The starting design is a 113-residue nanobody (VHH) that sits against the N-terminal loop and a neighbouring helical surface of its target, a DUF4259 domain-containing protein from Intrasporangiaceae. All structures and binding outcomes here are computed, and none comes from an assay.

Target sequence: MGAWGTGPFQNDEALDFVAAVEEAGRSGRLGALGRPLEHVVRSGDYLIAPDVTEAVAAAGVVGAVLNPTESAGEPGLPEWAAQVPPERLDNELVELARRALRRALQPHDNEAYELWAEAGADAQWQDDVRRVLGWLGDRDD

Starting design, numbered sequentially along the chain: QVQLVESGGGLVQPGRSLRLSCAASGYTSILYVVAWYRQAPGKQRELVASIFYDGISIYADSVKGRFTISRDNGKNTVYLQMNSLKPEDTAVYYCNVVFTNYWGQGTQVTVSS

Predicted structure:
């Protein structure tokens, strides 16, 4: 539907997605997070805005689990993310999230980028995607 | 279902002002990021200004300093104050909830001596 900001959870698609991940239950959540990430990374074609926004939201949850300090207070961050132990996130999922965000940053064949650019907010959106990418960085520092 | 209604357009002389309104009904949250666009005959639709729910505003270079976008969330309305109007501002002005196919029907602004 719509967006109220450029943050990873500041749109209806992202909120619907994280609600669906919660409904998948504790045993299904990691698979549900992985699917939009895999889609964005593996696609050689044009990405529609829901694909990109779901991937950014999925990476946002993974990043928030890895870096609760940096993500604290993020608007719309689902509270259930705090229930996911960071050790449950294998390195493959985390690397998949990084790759998905790097793809989201590419303007080419990217409807989410095009819609934000039409509204003059592409730089703000890309800064928020980079901020989420930072959450996925170094948890030991 | 969201309906957007633009109003406030008209015929004015160069240097004068107009204030456009974009009133929404239906879902209040859908107006969080709203943009004004304009389209002159034979040209592509272009961004004029956009505004986030928290009031952060973005302007096209051609209107900076002359136009001001604002919102009254209690009235579900976004405004575009257009000062120092020029003939090149002549266009149909549309508002849109960003990331949606919700567009108003447009309001004509004509700046002519």
């Amino acid at each position: 539907m719509g967006a109220w900001g450029t943050g990873p959870f500041q749109n209806d698609e992202a909120l619907d997605f994280v609600a669906a991940v919660e409904e998948a239950g504790r045993s299904g959540r990691l698979g549900a997070l992985g699917r939009p990430l895999e889609h964005v990374v593996r696609s050689g074609d044009y990405l529609i805005a829901p694909d990109v926004t779901e991937a950014v939201a999925a990476a946002g949850v993974v990043g928030a689990v890895l870096n609760p300090t940096e993500s604290a207070g993020e608007p719309g961050l689902p509270e259930w993310a705090a229930q996911v132990p960071p050790e449950r996130l294998d390195n493959e999922l985390v690397e998949l999230a990084r790759r998905a965000l790097r793809r989201a940053l590419q303007p080419h064949d990217n409807e989410a980028y095009e819609l934000w650019a039409e509204a003059g907010a592409d730089a703000q959106w890309q800064d928020d995607v980079r901020r989420v990418l930072g959450w996925l960085g170094d948890r030991d520092d | 279902q969201v309906q957007l209604v633009e109003s406030g357009g008209g015929l004015v002389q160069p240097g004068r002002s107009l204030r456009l309104s974009c009133a929404a009904s239906g879902y209040t949250s859908i107006l969080y990021v709203v943009a004004w666009y304009r389209q002159a005959p034979g040209k592509q639709r272009e961004l004029v200004a956009s505004i986030f729910y928290d009031g952060i505003s973005i302007y096209a270079d051609s209107v900076k300093g002359r136009f001001t976008i604002s919102r009254d969330n209690g009235k579900n309305t976004v405004y575009l104050q257009m000062n120092s109007l020029k003939p090149e501002d002549t266009a149909v002005y549309y508002c849109n909830v960003v990331f949606t196919n919700y567009w108003g029907q447009g309001t004509q602004v004509t700046v002519s001596s």

In CDR1, Tyr32 and Val33 lie along target Ala3 and Trp4. Val33, Phe52 of CDR2, and Val98 and Phe99 of CDR3 surround target Trp116, while framework residues Tyr37, Leu47, Ser50 and Ile58 meet the target from Glu118 to Ala121. Each step changes the parent, the best binder so far.

Step 1 is Tyr32→Leu + Phe99→Ile. Tyr32 rests on target Ala3 and Trp4, and Phe99 on target Thr53, Ala112, Leu115 and Trp116. The pair is predicted to be a large setback. No reliable pose emerges, perhaps because branched aliphatic side chains cannot cover the surface that the rings do.

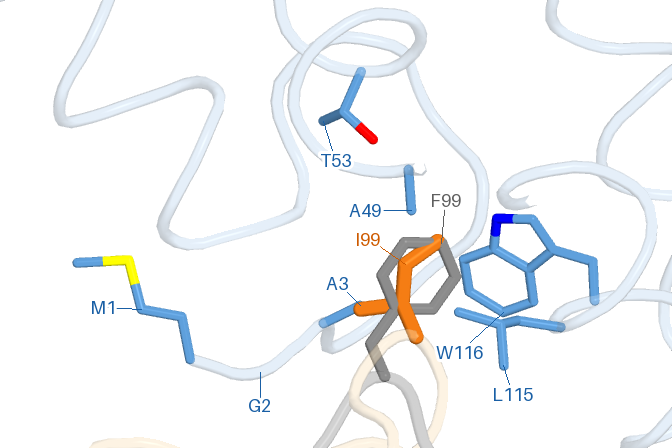
Phe99→Ile, with the old side chain gray, the new one orange, and target residues including Thr53, Leu115 and Trp116 blue. Throughout, dashed lines are the polar contacts of just the one model drawn; the text counts only contacts that most of the models share.

Step 2, Ser50→Leu + Val98→Thr, replaces a serine that hydrogen-bonds to the target's Ala119 backbone and a valine touching target Trp116 and Ala119. Modelled binding seems to suffer badly, and the placement is uncertain. Losing the serine hydroxyl or adding polarity at a hydrophobic contact could be responsible.

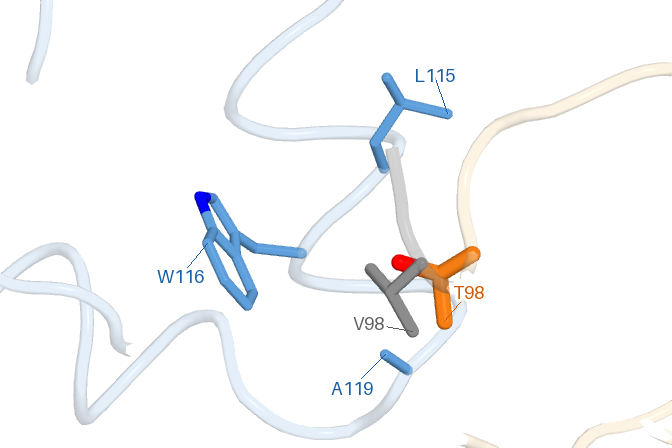
Val98→Thr, overlaid on the parent's pose near target Leu115, Trp116 and Ala119.

Step 3 is Ile30→Thr + Tyr102→Leu. Ile30 has no persistent target contact, and Tyr102 grazes target Met1. Relative to the parent, the pair is expected to be roughly neutral for binding, and it is not kept. Neither new residue holds a contact, suggesting that both positions are peripheral.

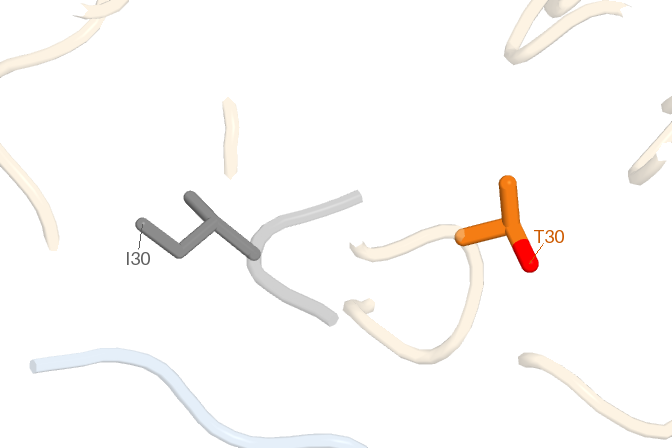
Ile30→Thr, with the parent overlaid on the new pose and no target residue close enough to draw.

Step 4, Tyr32→Arg + Val33→Leu, changes two residues lying on target Trp4; Val33 also touches target Trp116 and shares a backbone hydrogen bond with target Ala3. The prediction is a major setback, with no dependable pose. Charge at position 32 or extra bulk at 33 may suit this largely nonpolar patch poorly.

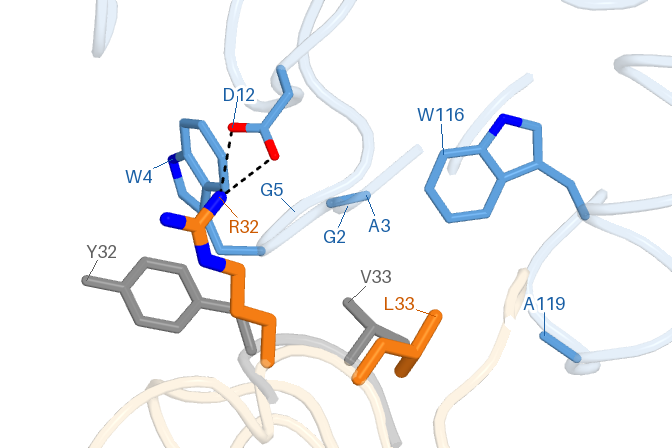
Tyr32→Arg + Val33→Leu near target Ala3, Trp4, Asp12 and Trp116.

Step 5, Tyr32→Trp + Val98→Leu, enlarges the ring on target Ala3 and Trp4 and the side chain on target Trp116 and Ala119. This seems to hurt computed binding greatly. The binder cannot be placed reliably, so hydrophobic character alone may not suffice where shape differs.

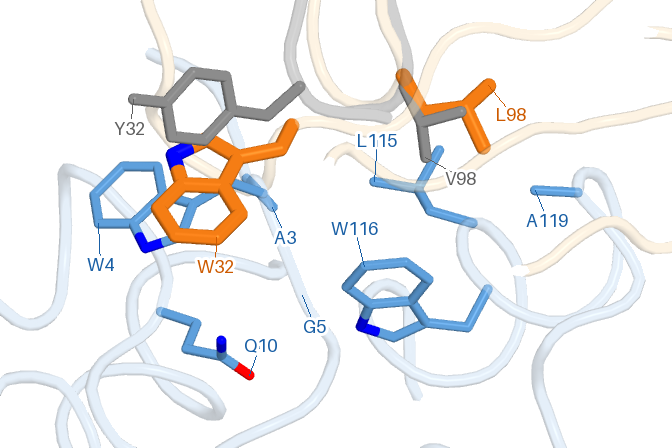
Tyr32→Trp + Val98→Leu, overlaid on the parent's pose near target Trp4, Trp116 and Ala119.

Step 6, Thr28→Asn + Leu31→Asn, alters two CDR1 residues that lack stable target contacts. The pair is predicted to benefit binding, and the variant becomes the parent. Asn31 brushes target Ala3 and Trp4, while Asn28 stays clear. Polar amides may suit this loop, but so faint a contact does not explain the gain.

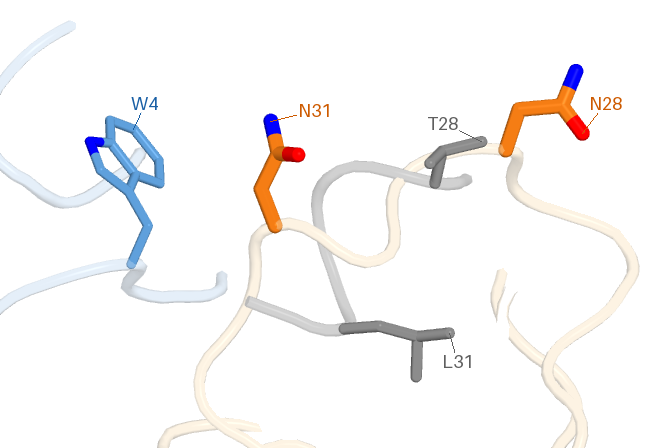
Thr28→Asn + Leu31→Asn and target Trp4, with the earlier binder overlaid on the new pose.

Step 7, Val98→Phe + Phe99→Met, replaces both CDR3 residues that press on the helix carrying target Trp116. A severe setback is expected, and no trustworthy pose results. Moving the ring back one position may crowd one site while underfilling the other.

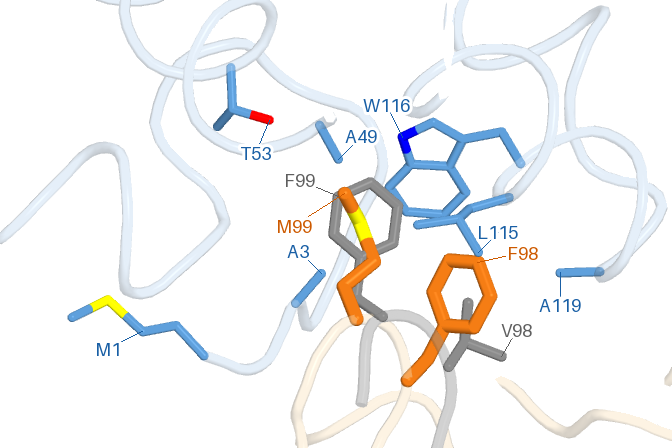
Val98→Phe + Phe99→Met near target Leu115, Trp116 and Ala119.

Step 8 is Ser50→Trp + Phe99→Tyr. Ser50 bonds to the target's Ala119 backbone, and Phe99 sits among target Thr53, Ala112, Leu115 and Trp116. Modelled binding appears much poorer, with the pose unresolved. An indole may not fit where serine does, or the tyrosine hydroxyl may be costly to bury.

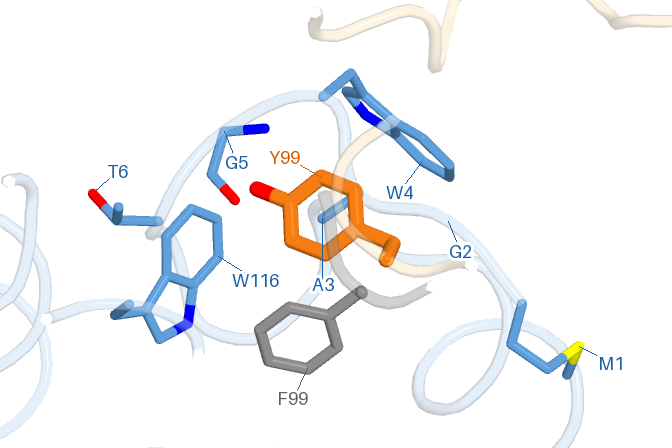
Phe99→Tyr, overlaid on the parent's pose with target Met1 to Thr6 and Trp116.

Step 9 is Val33→Leu + Tyr53→Ile. Val33 contacts target Ala3, Trp4 and Trp116, and binder Tyr53 just reaches target Trp4. The pair is computed to be strongly detrimental to binding. Leu33 keeps the backbone bond and the Trp116 contact but no longer packs against Trp4, which Ile53 only grazes. Binder Phe52 trades target Trp116 for Gln124, while binder Phe99 and Thr100 gain target Ala49 and Met1, respectively. Poorer packing around the two tryptophans plausibly outweighs these additions.

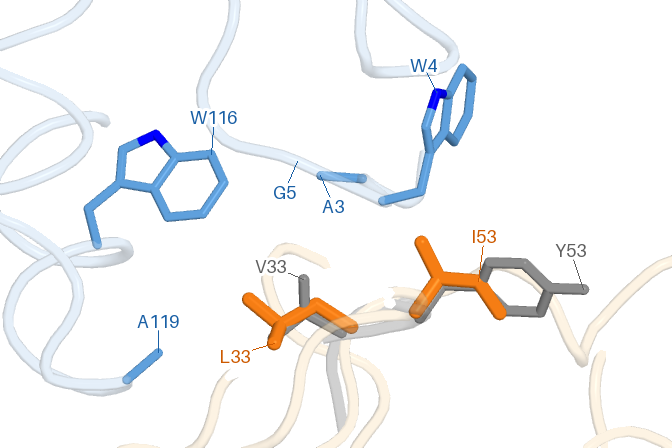
Val33→Leu + Tyr53→Ile near target Ala3, Trp4 and Trp116.

Step 10 is Tyr32→Ile + Phe99→Gly. In this parent, Tyr32 covers target Gly2 to Trp4 and hydrogen-bonds to target Asp12, while Phe99 occupies the patch beside target Trp116. A large setback is predicted, without a credible pose. Removing both rings probably sacrifices broad packing, and isoleucine has no hydroxyl to offer Asp12.

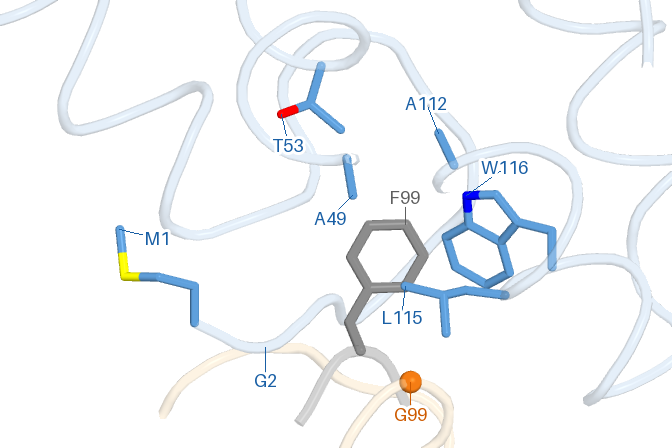
Phe99→Gly, overlaid on the parent's pose near target Thr53, Ala112, Leu115 and Trp116.

Step 11, Ser29→Ile + Ile56→Thr, changes one residue each in CDR1 and CDR2, neither in lasting contact with the target. It seems to help modelled binding greatly, and both changes are carried forward. The new residues also stay off the target, though binder Tyr53 now settles against target Trp4. An indirect effect on loop conformation is possible, but neither change can be credited alone.

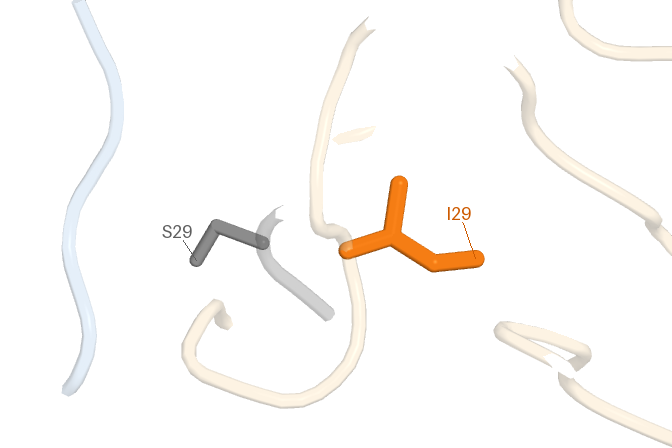
Ser29→Ile, with the earlier binder overlaid on the new pose and no target residue within drawing range.

Step 12 is Ile58→Asn + Asn101→Asp. Ile58 lies over target Gly120 and Ala121, and Asn101 has no regular target partner. Relative to the parent, the pair is expected to impair binding. Asn58 keeps Gly120 and hydrogen-bonds to target Gln124 but loses Ala121; Asp101 remains unengaged. The new bond may not repay the lost packing, although the added charge could also matter.

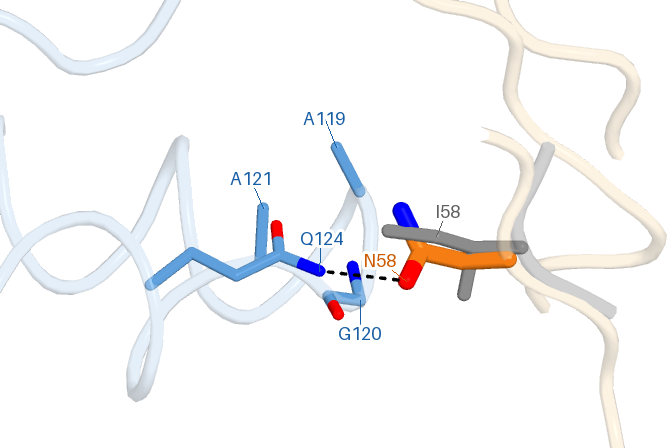
Ile58→Asn near target Gly120, Ala121 and Gln124.

Step 13 is Phe52→Tyr + Tyr53→Leu. Phe52 touches target Gly5, Thr6, Trp116 and Ala121, and Tyr53 leans on target Trp4. The computed outcome is a setback. Leu53 packs against Trp4 and bonds to its backbone, but Tyr52 makes only glancing contacts. Binder Val33 and Ile58 lose their packing with target Trp116 and Gly120, respectively, and binder Ser50 loses its hydrogen bond, suggesting a wider loosening.

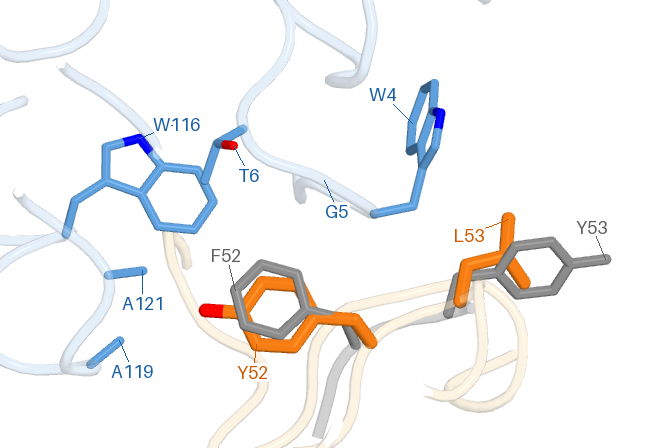
Phe52→Tyr + Tyr53→Leu near target Trp4, Gly5, Trp116 and Ala121.

Step 14, Tyr32→Thr + Val33→Gly, shrinks the CDR1 pair that engages target Gly2 to Trp4, Asp12 and Trp116. Predicted binding falls sharply, and the placement is unreliable. Glycine could retain a backbone bond, but much of the side-chain packing is presumably gone.

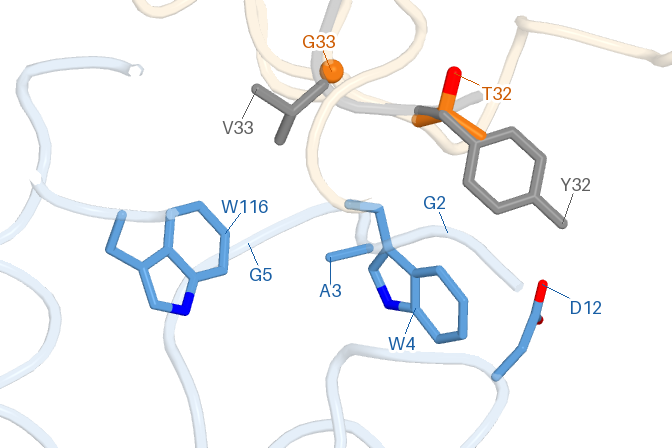
Tyr32→Thr + Val33→Gly, overlaid on the parent's pose near target Ala3, Trp4, Asp12 and Trp116.

Step 15, Phe52→Leu + Tyr53→Ser, removes one ring from target Gly5, Thr6, Trp116 and Ala121 and another from target Trp4. The pair is modelled as detrimental to binding. Ser53 touches Trp4 and hydrogen-bonds to its backbone, whereas Leu52 only skims target Trp4 to Thr6. The polar contacts may not offset the lost packing in this combination.

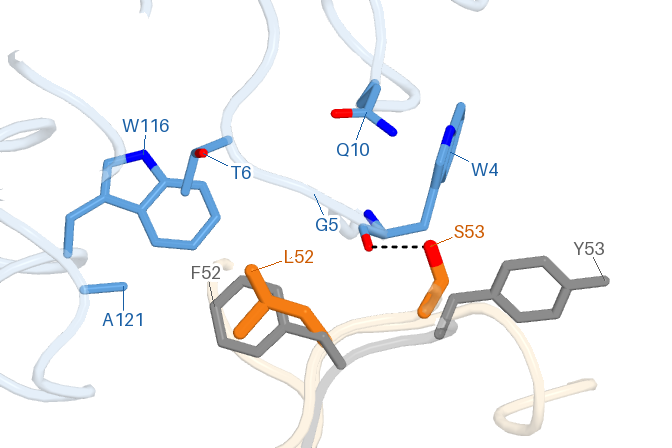
Phe52→Leu + Tyr53→Ser near target Trp4, Gly5, Thr6 and Trp116.

Step 16, Val33→Ser + Phe52→Ile, alters two residues that each bridge the target's N-terminal loop and its Trp116. A major setback is predicted, and no convincing pose is found. A polar serine and a smaller aliphatic side chain may leave that tryptophan poorly covered.

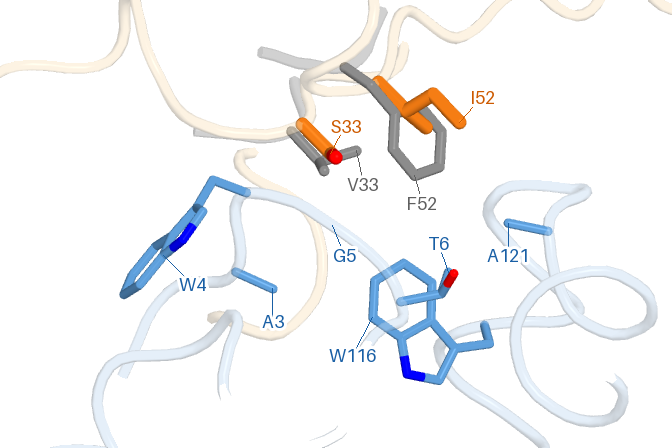
Val33→Ser + Phe52→Ile near target Ala3, Trp4 and Trp116.

Step 17, Phe52→Leu + Tyr53→Gly, again replaces the CDR2 rings that lie against target Trp4 to Thr6, Trp116 and Ala121. It seems to help computed binding, and the variant becomes the parent. Leu52 lightly touches target Trp4 and Thr6, and Gly53 forms a backbone-to-backbone hydrogen bond with Trp4. Only position 53 differs from step 15, so glycine is favored over serine alongside Leu52. The bond alone cannot explain this, since it also forms in steps 13 and 15; glycine may allow it with less strain or crowding.

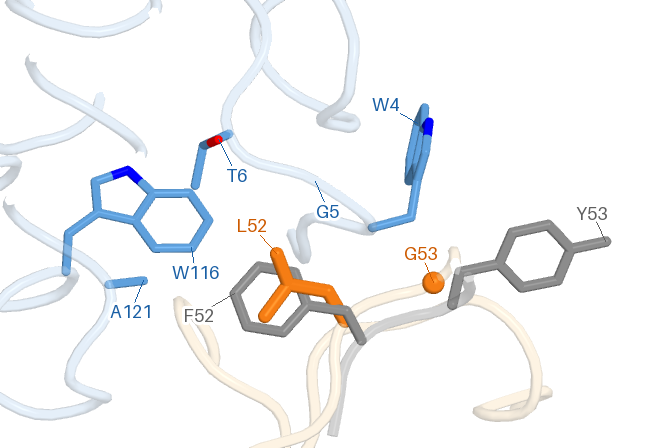
Phe52→Leu + Tyr53→Gly near target Trp4, Gly5, Thr6 and Trp116.

Step 18 is Asn31→Phe + Ile58→Thr. Asn31 grazes target Ala3 and Trp4, and Ile58 covers target Gly120 and Ala121. The pair is expected to weaken binding relative to the parent and is not kept. Phe31 makes the same faint contacts, and Thr58 retains only Gly120, though binder Ser50 gains packing against target Ala119. As in step 12, losing Ala121 may contribute.

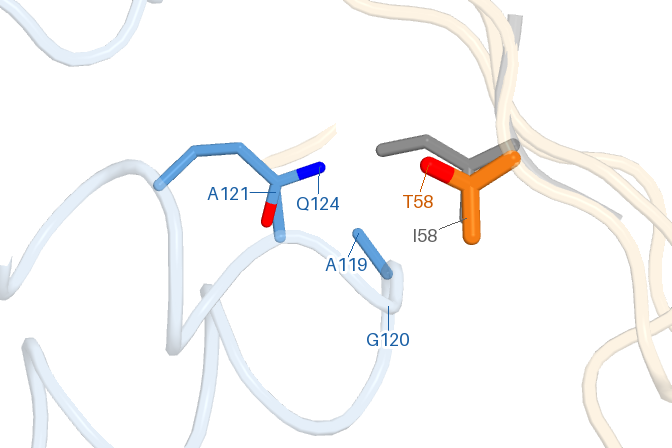
Ile58→Thr near target Ala119, Gly120, Ala121 and Gln124.

The best design is that of step 17, carrying Thr28→Asn + Ser29→Ile + Leu31→Asn + Phe52→Leu + Tyr53→Gly + Ile56→Thr. It is predicted to bind far better than the starting design, with a confidently modelled interface.

Final sequence: QVQLVESGGGLVQPGRSLRLSCAASGYNIINYVVAWYRQAPGKQRELVASILGDGTSIYADSVKGRFTISRDNGKNTVYLQMNSLKPEDTAVYYCNVVFTNYWGQGTQVTVSS

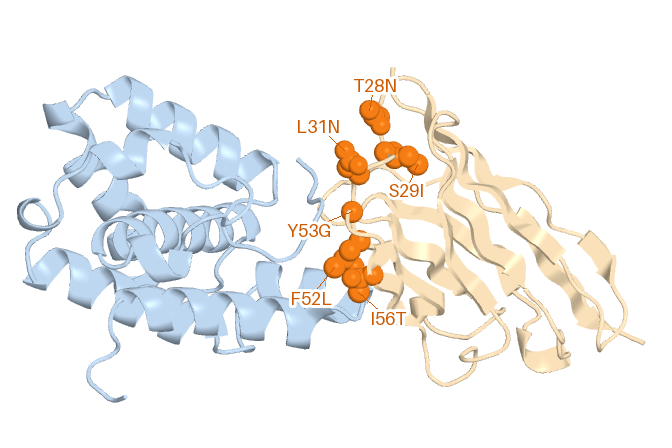
The final complex, with the target pale blue, the binder pale orange, and side chains that differ from the start as orange spheres.

For this target, the predictions favor a binder that pairs with the backbone of the N-terminal loop while covering the hydrophobic surface around Trp116. Binder Tyr32 supplies a ring for that loop and a hydroxyl for target Asp12. The compact Val33 bonds to target Ala3 and touches both target Trp4 and Trp116, and the nonpolar ring of Phe99 covers target Ala49, Ala112, Leu115 and Trp116. Along target Glu118 to Ala121, the favored binder keeps aromatic Tyr37, a small hydrogen-bonding Ser50, and aliphatic Leu47, Ile58 and Val98.

The predicted gains come from Gly53 paired with Leu52 and from loop positions with little or no direct contact. The changes to avoid are polar replacements at binder position 58 and departures in size or polarity at 32, 33, 50, 98 and 99. Every step altering one of those five fares far worse, although the changes come in pairs and their individual costs remain uncertain.